Side-chain swaps in an antibody Fv modelled against a CARD domain-containing protein

The target is a CARD domain-containing protein from Percomorphaceae.

Target sequence: MLSFVRTQFISRVSEPVLRKLLDKLLERGVITDDEMDLAGTASRADKARAVIDTVRRKGSEASSALISALCEEDRCLSTELNLTPQRT

Starting Fv, numbered sequentially along each chain: VH: EVQLVESGGGLVQPGGSLRLSCAASGYTITSYNMNWVRQAPGKGLEWVGMILRYRGTTRYNQKFKDRFTISVDKSKNTLYLQMNSLRAEDTAVYYCARLRNEFMNIGLDYWGQGTLVTVSS VL: DIQMTQSPSSLSASVGDRVTITCRASKTINKFLAWYQQKPGKAPKLLIYSASTLQSGVPSRFSGSGSGTDFTLTISSLQPEDFATYYCQQNFETPYTFGQGTKVEIK

Co-folded model of the target and the binder:
Amino acid sequence: MLSFVRTQFISRVSEPVLRKLLDKLLERGVITDDEMDLAGTASRADKARAVIDTVRRKGSEASSALISALCEEDRCLSTELNLTPQRT
Amino acid sequence: EVQLVESGGGLVQPGGSLRLSCAASGYTITSYNMNWVRQAPGKGLEWVGMILRYRGTTRYNQKFKDRFTISVDKSKNTLYLQMNSLRAEDTAVYYCARLRNEFMNIGLDYWGQGTLVTVSS
Amino acid sequence: DIQMTQSPSSLSASVGDRVTITCRASKTINKFLAWYQQKPGKAPKLLIYSASTLQSGVPSRFSGSGSGTDFTLTISSLQPEDFATYYCQQNFETPYTFGQGTKVEIK
Repeated sequence: MLSFVRTQFISRVSEPVLRKLLDKLLERGVITDDEMDLAGTASRADKARAVIDTVRRKGSEASSALISALCEEDRCLSTELNLTPQRT
Repeated sequence: EVQLVESGGGLVQPGGSLRLSCAASGYTITSYNMNWVRQAPGKGLEWVGMILRYRGTTRYNQKFKDRFTISVDKSKNTLYLQMNSLRAEDTAVYYCARLRNEFMNIGLDYWGQGTLVTVSS
Repeated sequence: DIQMTQSPSSLSASVGDRVTITCRASKTINKFLAWYQQKPGKAPKLLIYSASTLQSGVPSRFSGSGSGTDFTLTISSLQPEDFATYYCQQNFETPYTFGQGTKVEIK
């Protein structure tokens, strides 16, 4: 699901939105403390890569969690990427 | 064996302050997100706030934000709730609870027995 | 804040009955829902997390289902020790809000 939008997510997601996404992913148990620290020191584009690739590597539930968080924090971008929260 | 024991409750006048303690045993308190939950007499449960294991970041129910402060002393393995400017409506049993947060499996898996705070003249 | 609405507020049932309690979230919370049991004078006890996963040590007669906004706790065969108040709680976003509770009385 996220594989189709990877390039556009990385190019278009803003730094403030990425920070909010990281907070939600951490609090929802999607990413570990170490993953949060590693992403937090990266540039905007590398932070976006870390977020989407880490989540994709962890499977479909983790990917759905990122989509949910993005829909919450940047509805315009989630709409433009044709992303909607998945039911599981 | 994981145990949480609250203390520091009691009678306090409106406008007063009180610090609650939650002593943890059987695990390291900074390895989990620790929470305060309260229950007014005859009422339901209300989440007060938490302190995250990640850098000690705090989150509060906004109705308490400027009056209540959550902190941890790792050396004493103890969670604290500092309550200021107390009001009658803050009368409740206060519980500390440990948040399980593992691969999106989230729930308050261990609770203390609670400590009663009574705010009255 | 996400509001959690439980139904019913109370119920009475006989030993052996199938009991169903529902919980509705004011917005989608995926599977970030927990169920707790609280007996009079005691702290709550975690029964179910992630909507449907049973906490260790909880009898298998308890089960949970649902995703999104509508969730159900089921007790397949009510026992005398199940007299308690049951709460759902969302842990999708802070503040982690509870439902108002459902009191289960044994006839």

Every structure and binding effect described here is predicted by computation, not measured.

Round 1 is heavy-chain Y54R + heavy-chain N101K + light-chain K31H. Taken together, these swaps are predicted to disfavor binding strongly, and no reliable pose emerges. In the starting design, heavy-chain Y54 lies against target L26, D33, M36 and D37 and hydrogen-bonds to D37. Heavy-chain N101 bonds to the backbone of target E27 and G29, and light-chain K31 rests against target T88. No single swap can be blamed, and the start remains the working design.

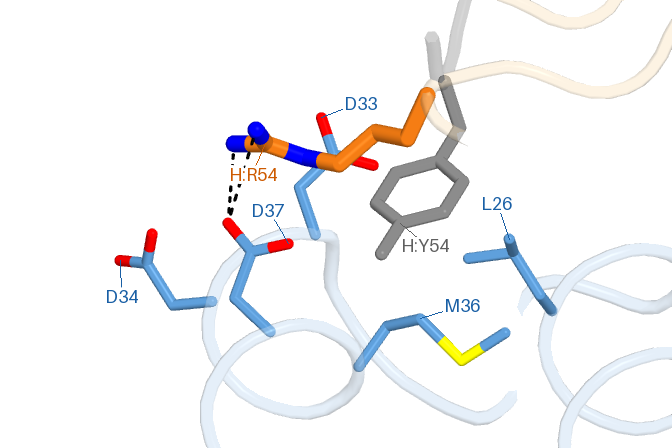
Heavy-chain Y54R beside target L26, D33, D34, M36 and D37, with the old side chain gray, the new one orange and target residues blue. The close-ups each come from a single predicted structure, whose polar contacts are dashed; the description keeps to bonds found in a majority of the models.

In round 2, binding is evaluated for heavy-chain Y54S + M104G, which is predicted to hurt it badly. The complex cannot be placed with confidence. Heavy-chain M104, in CDR-H3, makes a backbone-to-backbone hydrogen bond with target G29 and fits against V30, E61 and A62. Glycine could keep that bond but offers no side chain to pack, while serine removes the tyrosine ring.

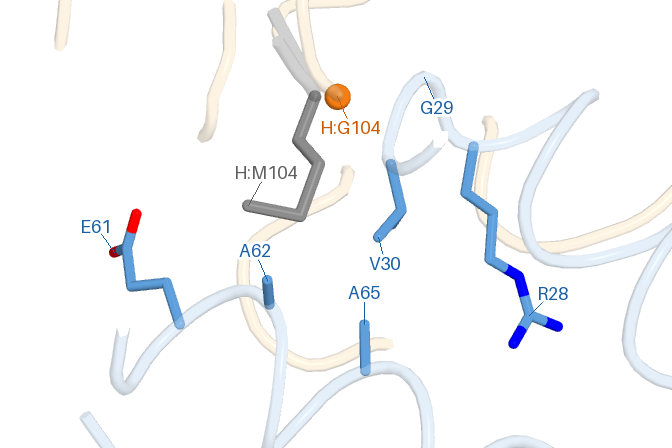
Heavy-chain M104G, overlaid on the earlier pose, with target R28, G29, V30, E61, A62 and A65.

In round 3, the binder is changed by heavy-chain Y54S alone. What follows for predicted binding is severe impairment, again without a dependable pose. This swap is thus enough to account for round 2. Serine keeps a hydroxyl but is probably too short to reach target D37 or cover L26 and M36 from CDR-H2.

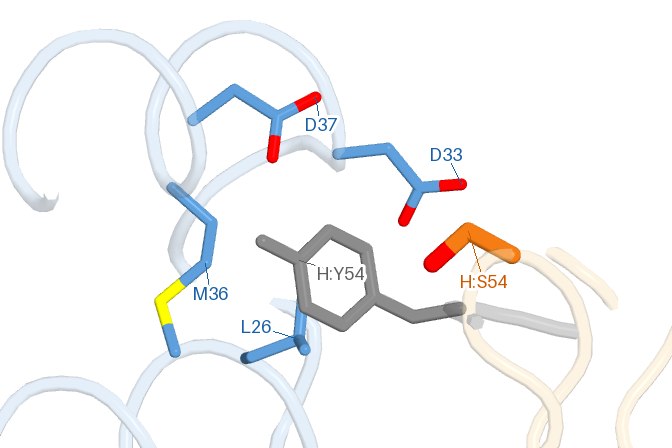
Heavy-chain Y54S, overlaid on the earlier pose, with target L26, D33, M36 and D37.

The round 4 variant, heavy-chain N101I + heavy-chain F103G + light-chain N30I, is predicted to engage the target far less strongly than the working design. Its placement is uncertain. The swaps remove both asparagine amides, including that of light-chain N30, which hydrogen-bonds to target S68, and a phenylalanine that only grazes target G29. Their effects cannot be separated here.

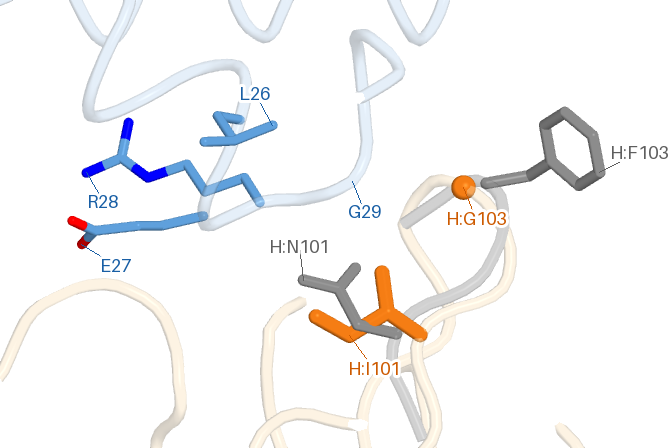
Heavy-chain N101I + F103G, overlaid on the earlier pose, with target L26, E27, R28 and G29.

Round 5 is heavy-chain N101I. Taken on its own, it is predicted to favor binding strongly, and it enters the working design. The isoleucine gives up the hydrogen bonds to target E27 and G29 and merely brushes them, while heavy-chain F103 now settles against target V30. A branched hydrophobic residue may shape CDR-H3 more suitably, though the contacts hardly explain so large a gain. The loss in round 4 evidently involves one or both of its other swaps.

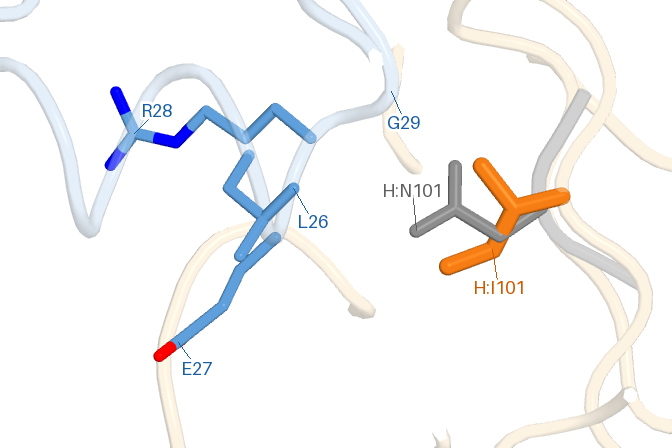
Heavy-chain N101I with target L26, E27, R28 and G29.

In round 6, binding is evaluated for heavy-chain R53N + light-chain F92E, which is predicted to hurt it greatly. No trustworthy pose results. Asparagine cannot keep the salt bridge from heavy-chain R53 to target D33. Light-chain F92, in CDR-L3, lies against target R28 and E72 and bonds to R28 through its backbone, so glutamate would put a like charge beside E72.

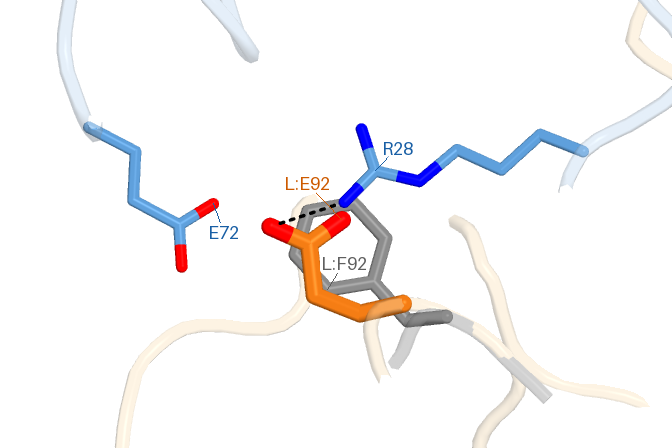
Light-chain F92E with target R28 and E72.

In round 7, the binder is changed by heavy-chain R55H + light-chain F92Q + light-chain E93Q. The predicted result is a large impairment, with the binding geometry unresolved. Neutralizing light-chain E93 should ease its repulsion with target E72. Any such benefit may be outweighed by losing the neighboring ring and the salt bridge from heavy-chain R55 to target D37.

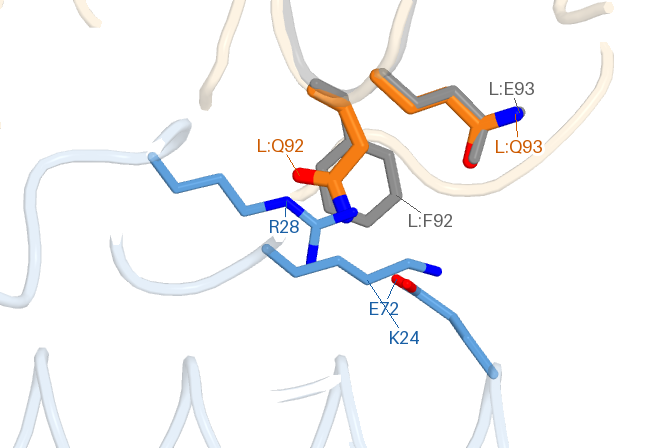
Light-chain F92Q + E93Q, overlaid on the earlier pose, with target K24, R28 and E72.

The round 8 variant, heavy-chain Y54D + R59Q + I101V, is predicted to bind much more weakly than the working design and adopts no convincing pose. Aspartate would face the acidic target D33 and D37, glutamine forfeits the salt bridge from heavy-chain R59 to target E27, and valine trims the newly adopted isoleucine.

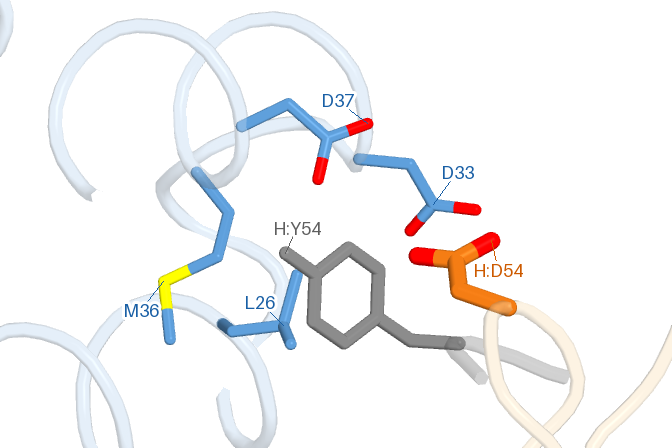
Heavy-chain Y54D, overlaid on the earlier pose, with target L26, D33, M36 and D37.

Round 9 is heavy-chain Y54V + light-chain F32W + light-chain F92W. Together they appear, in the model, to disfavor binding. Both tryptophans lie against target R28, as the phenylalanines did. Light-chain W32 adds a hydrogen bond to its backbone, W92 trades target E72 for S68, and light-chain K31 pairs with target E61. However, valine makes no lasting contact, heavy-chain R55 loses target D37, and heavy-chain F103 leaves target V30 and A62. The heavy-chain losses probably dominate.

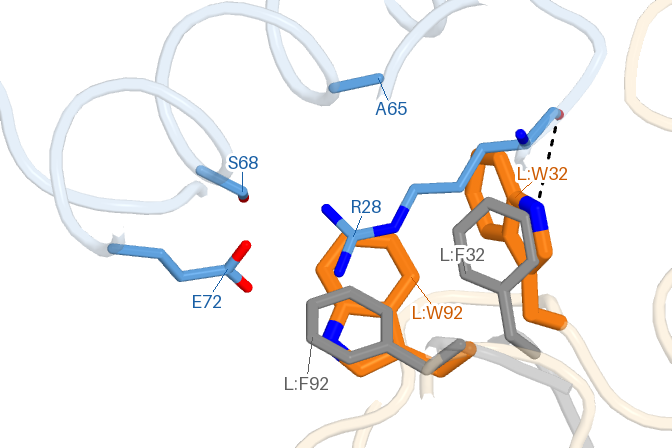
Light-chain F92W + F32W with target R28, A65, S68 and E72.

In round 10, binding is evaluated for heavy-chain Y54K + heavy-chain M104L + light-chain F92Y, which is predicted to hurt it. Lysine touches only target D33. Leucine keeps target G29 and E61 but loses methionine's current contacts with R28, V30 and A65. Light-chain Y92 adds a hydrogen bond to target E72, which also pairs with light-chain K27, but these gains apparently fail to offset the thinner packing.

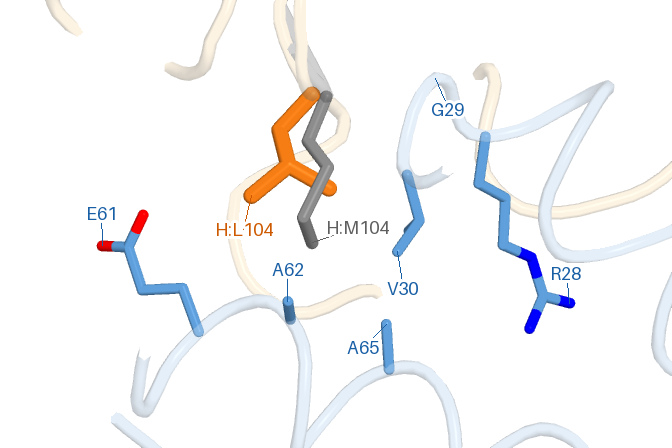
Heavy-chain M104L with target R28, G29, V30, E61, A62 and A65.

In round 11, the binder is changed by heavy-chain R53K + light-chain F32Y + light-chain F92Y. What follows for predicted binding is enhancement, and all three swaps join the working design. Lysine preserves the salt bridge to target D33. Both tyrosines retain the ring packing, while light-chain Y32 gains a hydrogen bond to the target R28 backbone and Y92 gains bonds to R28 and E72. Light-chain N30 loses its bond to target S68. The added hydroxyls plausibly explain the gain, although no swap is isolated.

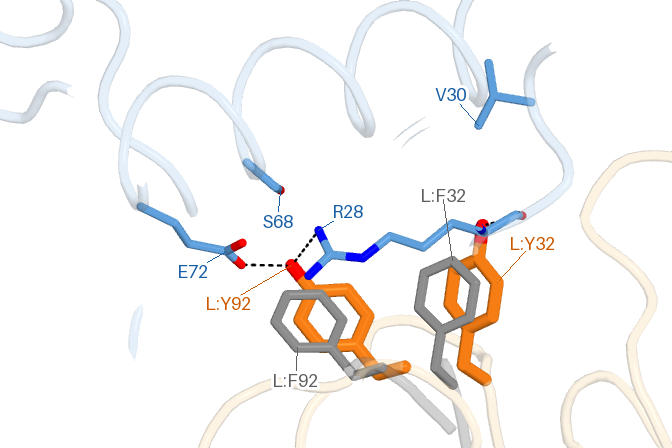
Light-chain F92Y + F32Y with target R28, V30, S68 and E72.

The round 12 variant, heavy-chain I106L + light-chain N30L, is predicted to engage the target more strongly than the working design, and replaces it. In CDR-L1, an asparagine that now only skims target S68 becomes a leucine nestled against the nonpolar A65. Heavy-chain L106 just grazes target E27 and R28, whereas isoleucine lay firmly against R28, and heavy-chain F103 loses target A62. The new hydrophobic contact may be responsible, but the swaps are not tested apart.

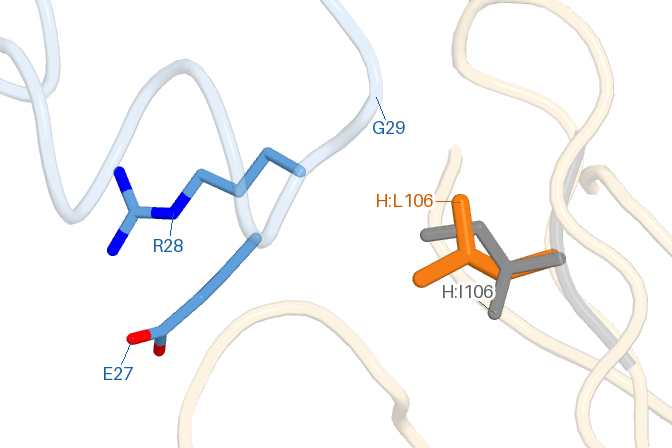
Heavy-chain I106L with target E27, R28 and G29.

Round 13 is light-chain Y32R. Taken on its own, it is predicted to disfavor binding sharply, leaving no credible pose. The tyrosine lies along target R28 and bonds to its backbone. Arginine removes the ring and brings a positive charge next to another, which probably explains the loss.

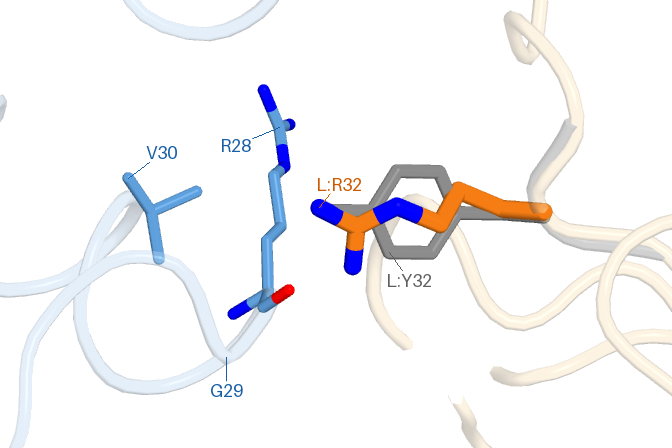
Light-chain Y32R, overlaid on the earlier pose, with target R28, G29 and V30.

In round 14, binding is evaluated for heavy-chain R59L, which is predicted to hurt it severely. The model finds no secure placement. Leucine cannot form the salt bridge to target E27, and since nothing else changes, that charge pair is likely to be an anchor.

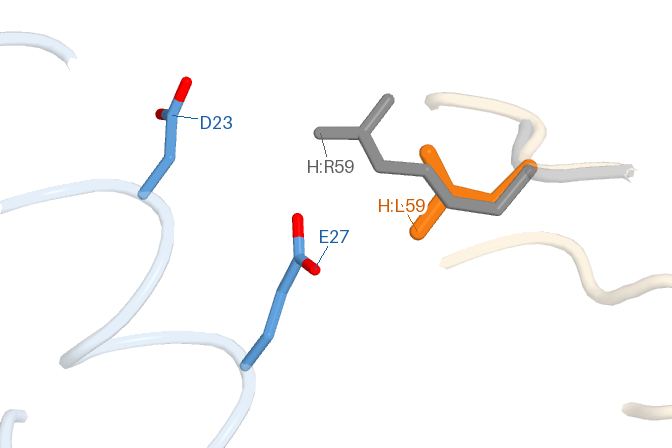
Heavy-chain R59L, overlaid on the earlier pose, with target D23 and E27.

In round 15, the binder is changed by heavy-chain G56L + light-chain L30I + light-chain Y96W. The predicted consequence is a major impairment. Heavy-chain position 56 stays clear of the target, light-chain I30 leaves target A65 and only brushes S68, and tryptophan loses the tyrosine's faint contact with target E27. Heavy-chain L52 also parts from E27, and light-chain E93 loses a salt bridge it has acquired with target R28, suggesting a wider shift.

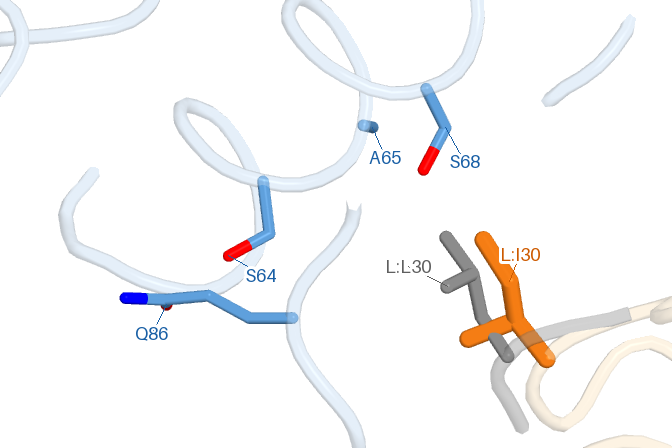
Light-chain L30I with target S64, A65, S68 and Q86.

The round 16 variant, heavy-chain K53R + light-chain Y96W, is predicted to bind far less strongly than the working design, and its pose is indeterminate. Arginine at this position pairs with target D33 in earlier designs, so suspicion falls on the bulky tryptophan shared with round 15. The tyrosine's slight contact with target E27 does not explain such sensitivity.

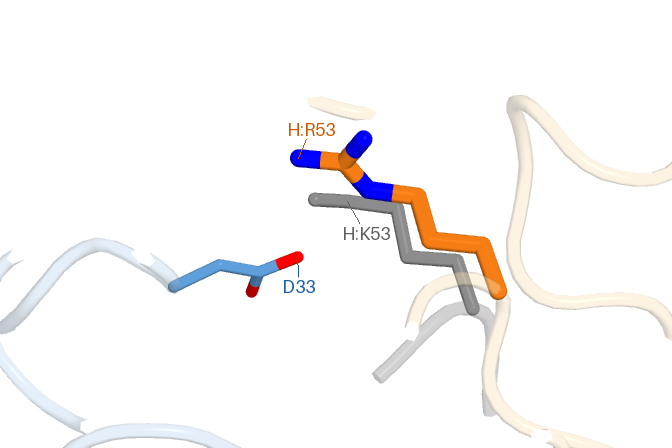
Heavy-chain K53R, overlaid on the earlier pose, with target D33.

Round 17 is light-chain Y92S + Y96R. As a pair, they are predicted to disfavor binding heavily. Serine still hydrogen-bonds to target R28 but loses the ring packing and the bond to E72, while arginine, like tyrosine, only skims target E27. Heavy-chain L106 closes against R28, yet heavy-chain L52 leaves E27, and light-chain K27 and E93 lose their salt bridges to E72 and R28. Hydrogen bonding alone seems a poor substitute for the ring, though either swap could contribute.

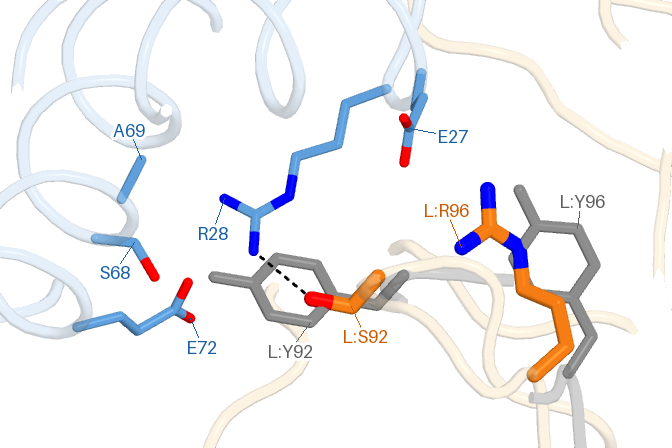
Light-chain Y92S + Y96R with target E27, R28, S68, A69 and E72.

In round 18, binding is evaluated for heavy-chain L52V + light-chain K31Y, which is predicted to hurt it greatly. No well-defined complex forms. Valine shortens the side chain resting against target E27, and tyrosine cannot keep the salt bridge that light-chain K31 now makes with target E61. Either loss could matter.

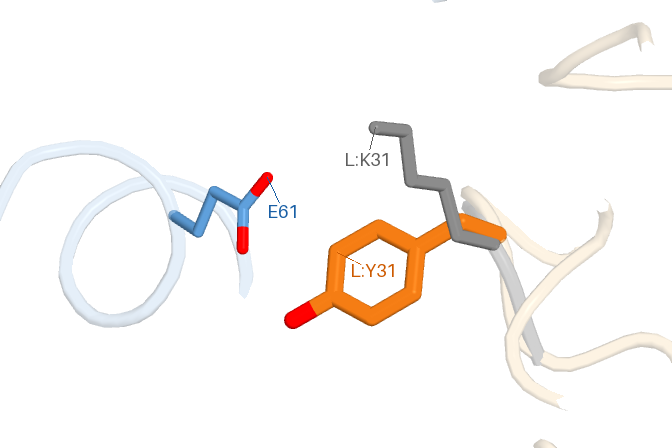
Light-chain K31Y, overlaid on the earlier pose, with target E61.

The best design overall is that of round 12, carrying heavy-chain R53K + N101I + I106L and light-chain N30L + F32Y + F92Y. It has a confidently modelled interface and is predicted to bind far better than the start.

Final sequence: VH: EVQLVESGGGLVQPGGSLRLSCAASGYTITSYNMNWVRQAPGKGLEWVGMILKYRGTTRYNQKFKDRFTISVDKSKNTLYLQMNSLRAEDTAVYYCARLRIEFMNLGLDYWGQGTLVTVSS VL: DIQMTQSPSSLSASVGDRVTITCRASKTILKYLAWYQQKPGKAPKLLIYSASTLQSGVPSRFSGSGSGTDFTLTISSLQPEDFATYYCQQNYETPYTFGQGTKVEIK

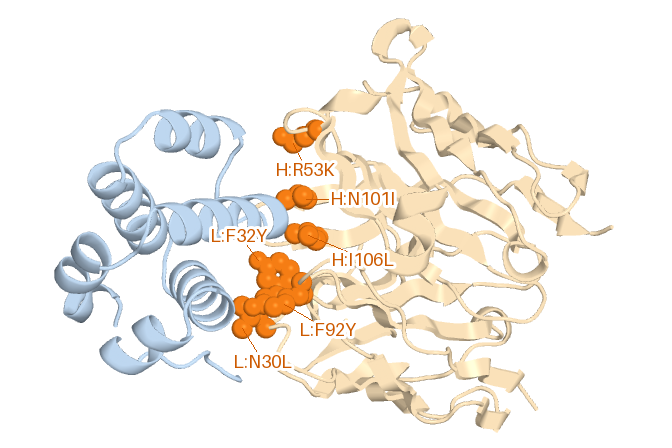
The whole final complex, with the target pale blue, the binder pale orange and side chains that differ from the start as orange spheres.

The predictions favor a binder that meets this target's acidic residues with positive charges: heavy-chain K53, R55 and R59 opposite D33, D37 and E27, and light-chain K27 and K31 opposite E72 and E61. They favor tyrosine at heavy-chain 54, covering target L26 and M36 and bonding to D37, and tyrosines at light-chain 32 and 92 around target R28, which also pairs with light-chain E93. Hydrophobic residues complete the interface: heavy-chain L52 at target E27, F103 at K58, M104 at V30, E61 and A62, and light-chain L30 at A65. Isoleucine is preferred to asparagine at heavy-chain 101 despite making little contact.

The clearest changes to avoid, each predicted to be harmful alone, are serine at heavy-chain 54, leucine at heavy-chain 59 and arginine at light-chain 32. On the weaker evidence of combined swaps, the predictions also favor keeping heavy-chain M104, light-chain Y96 and a ring at light-chain 92, and keeping new acidic side chains away from target D33, D37 and E72.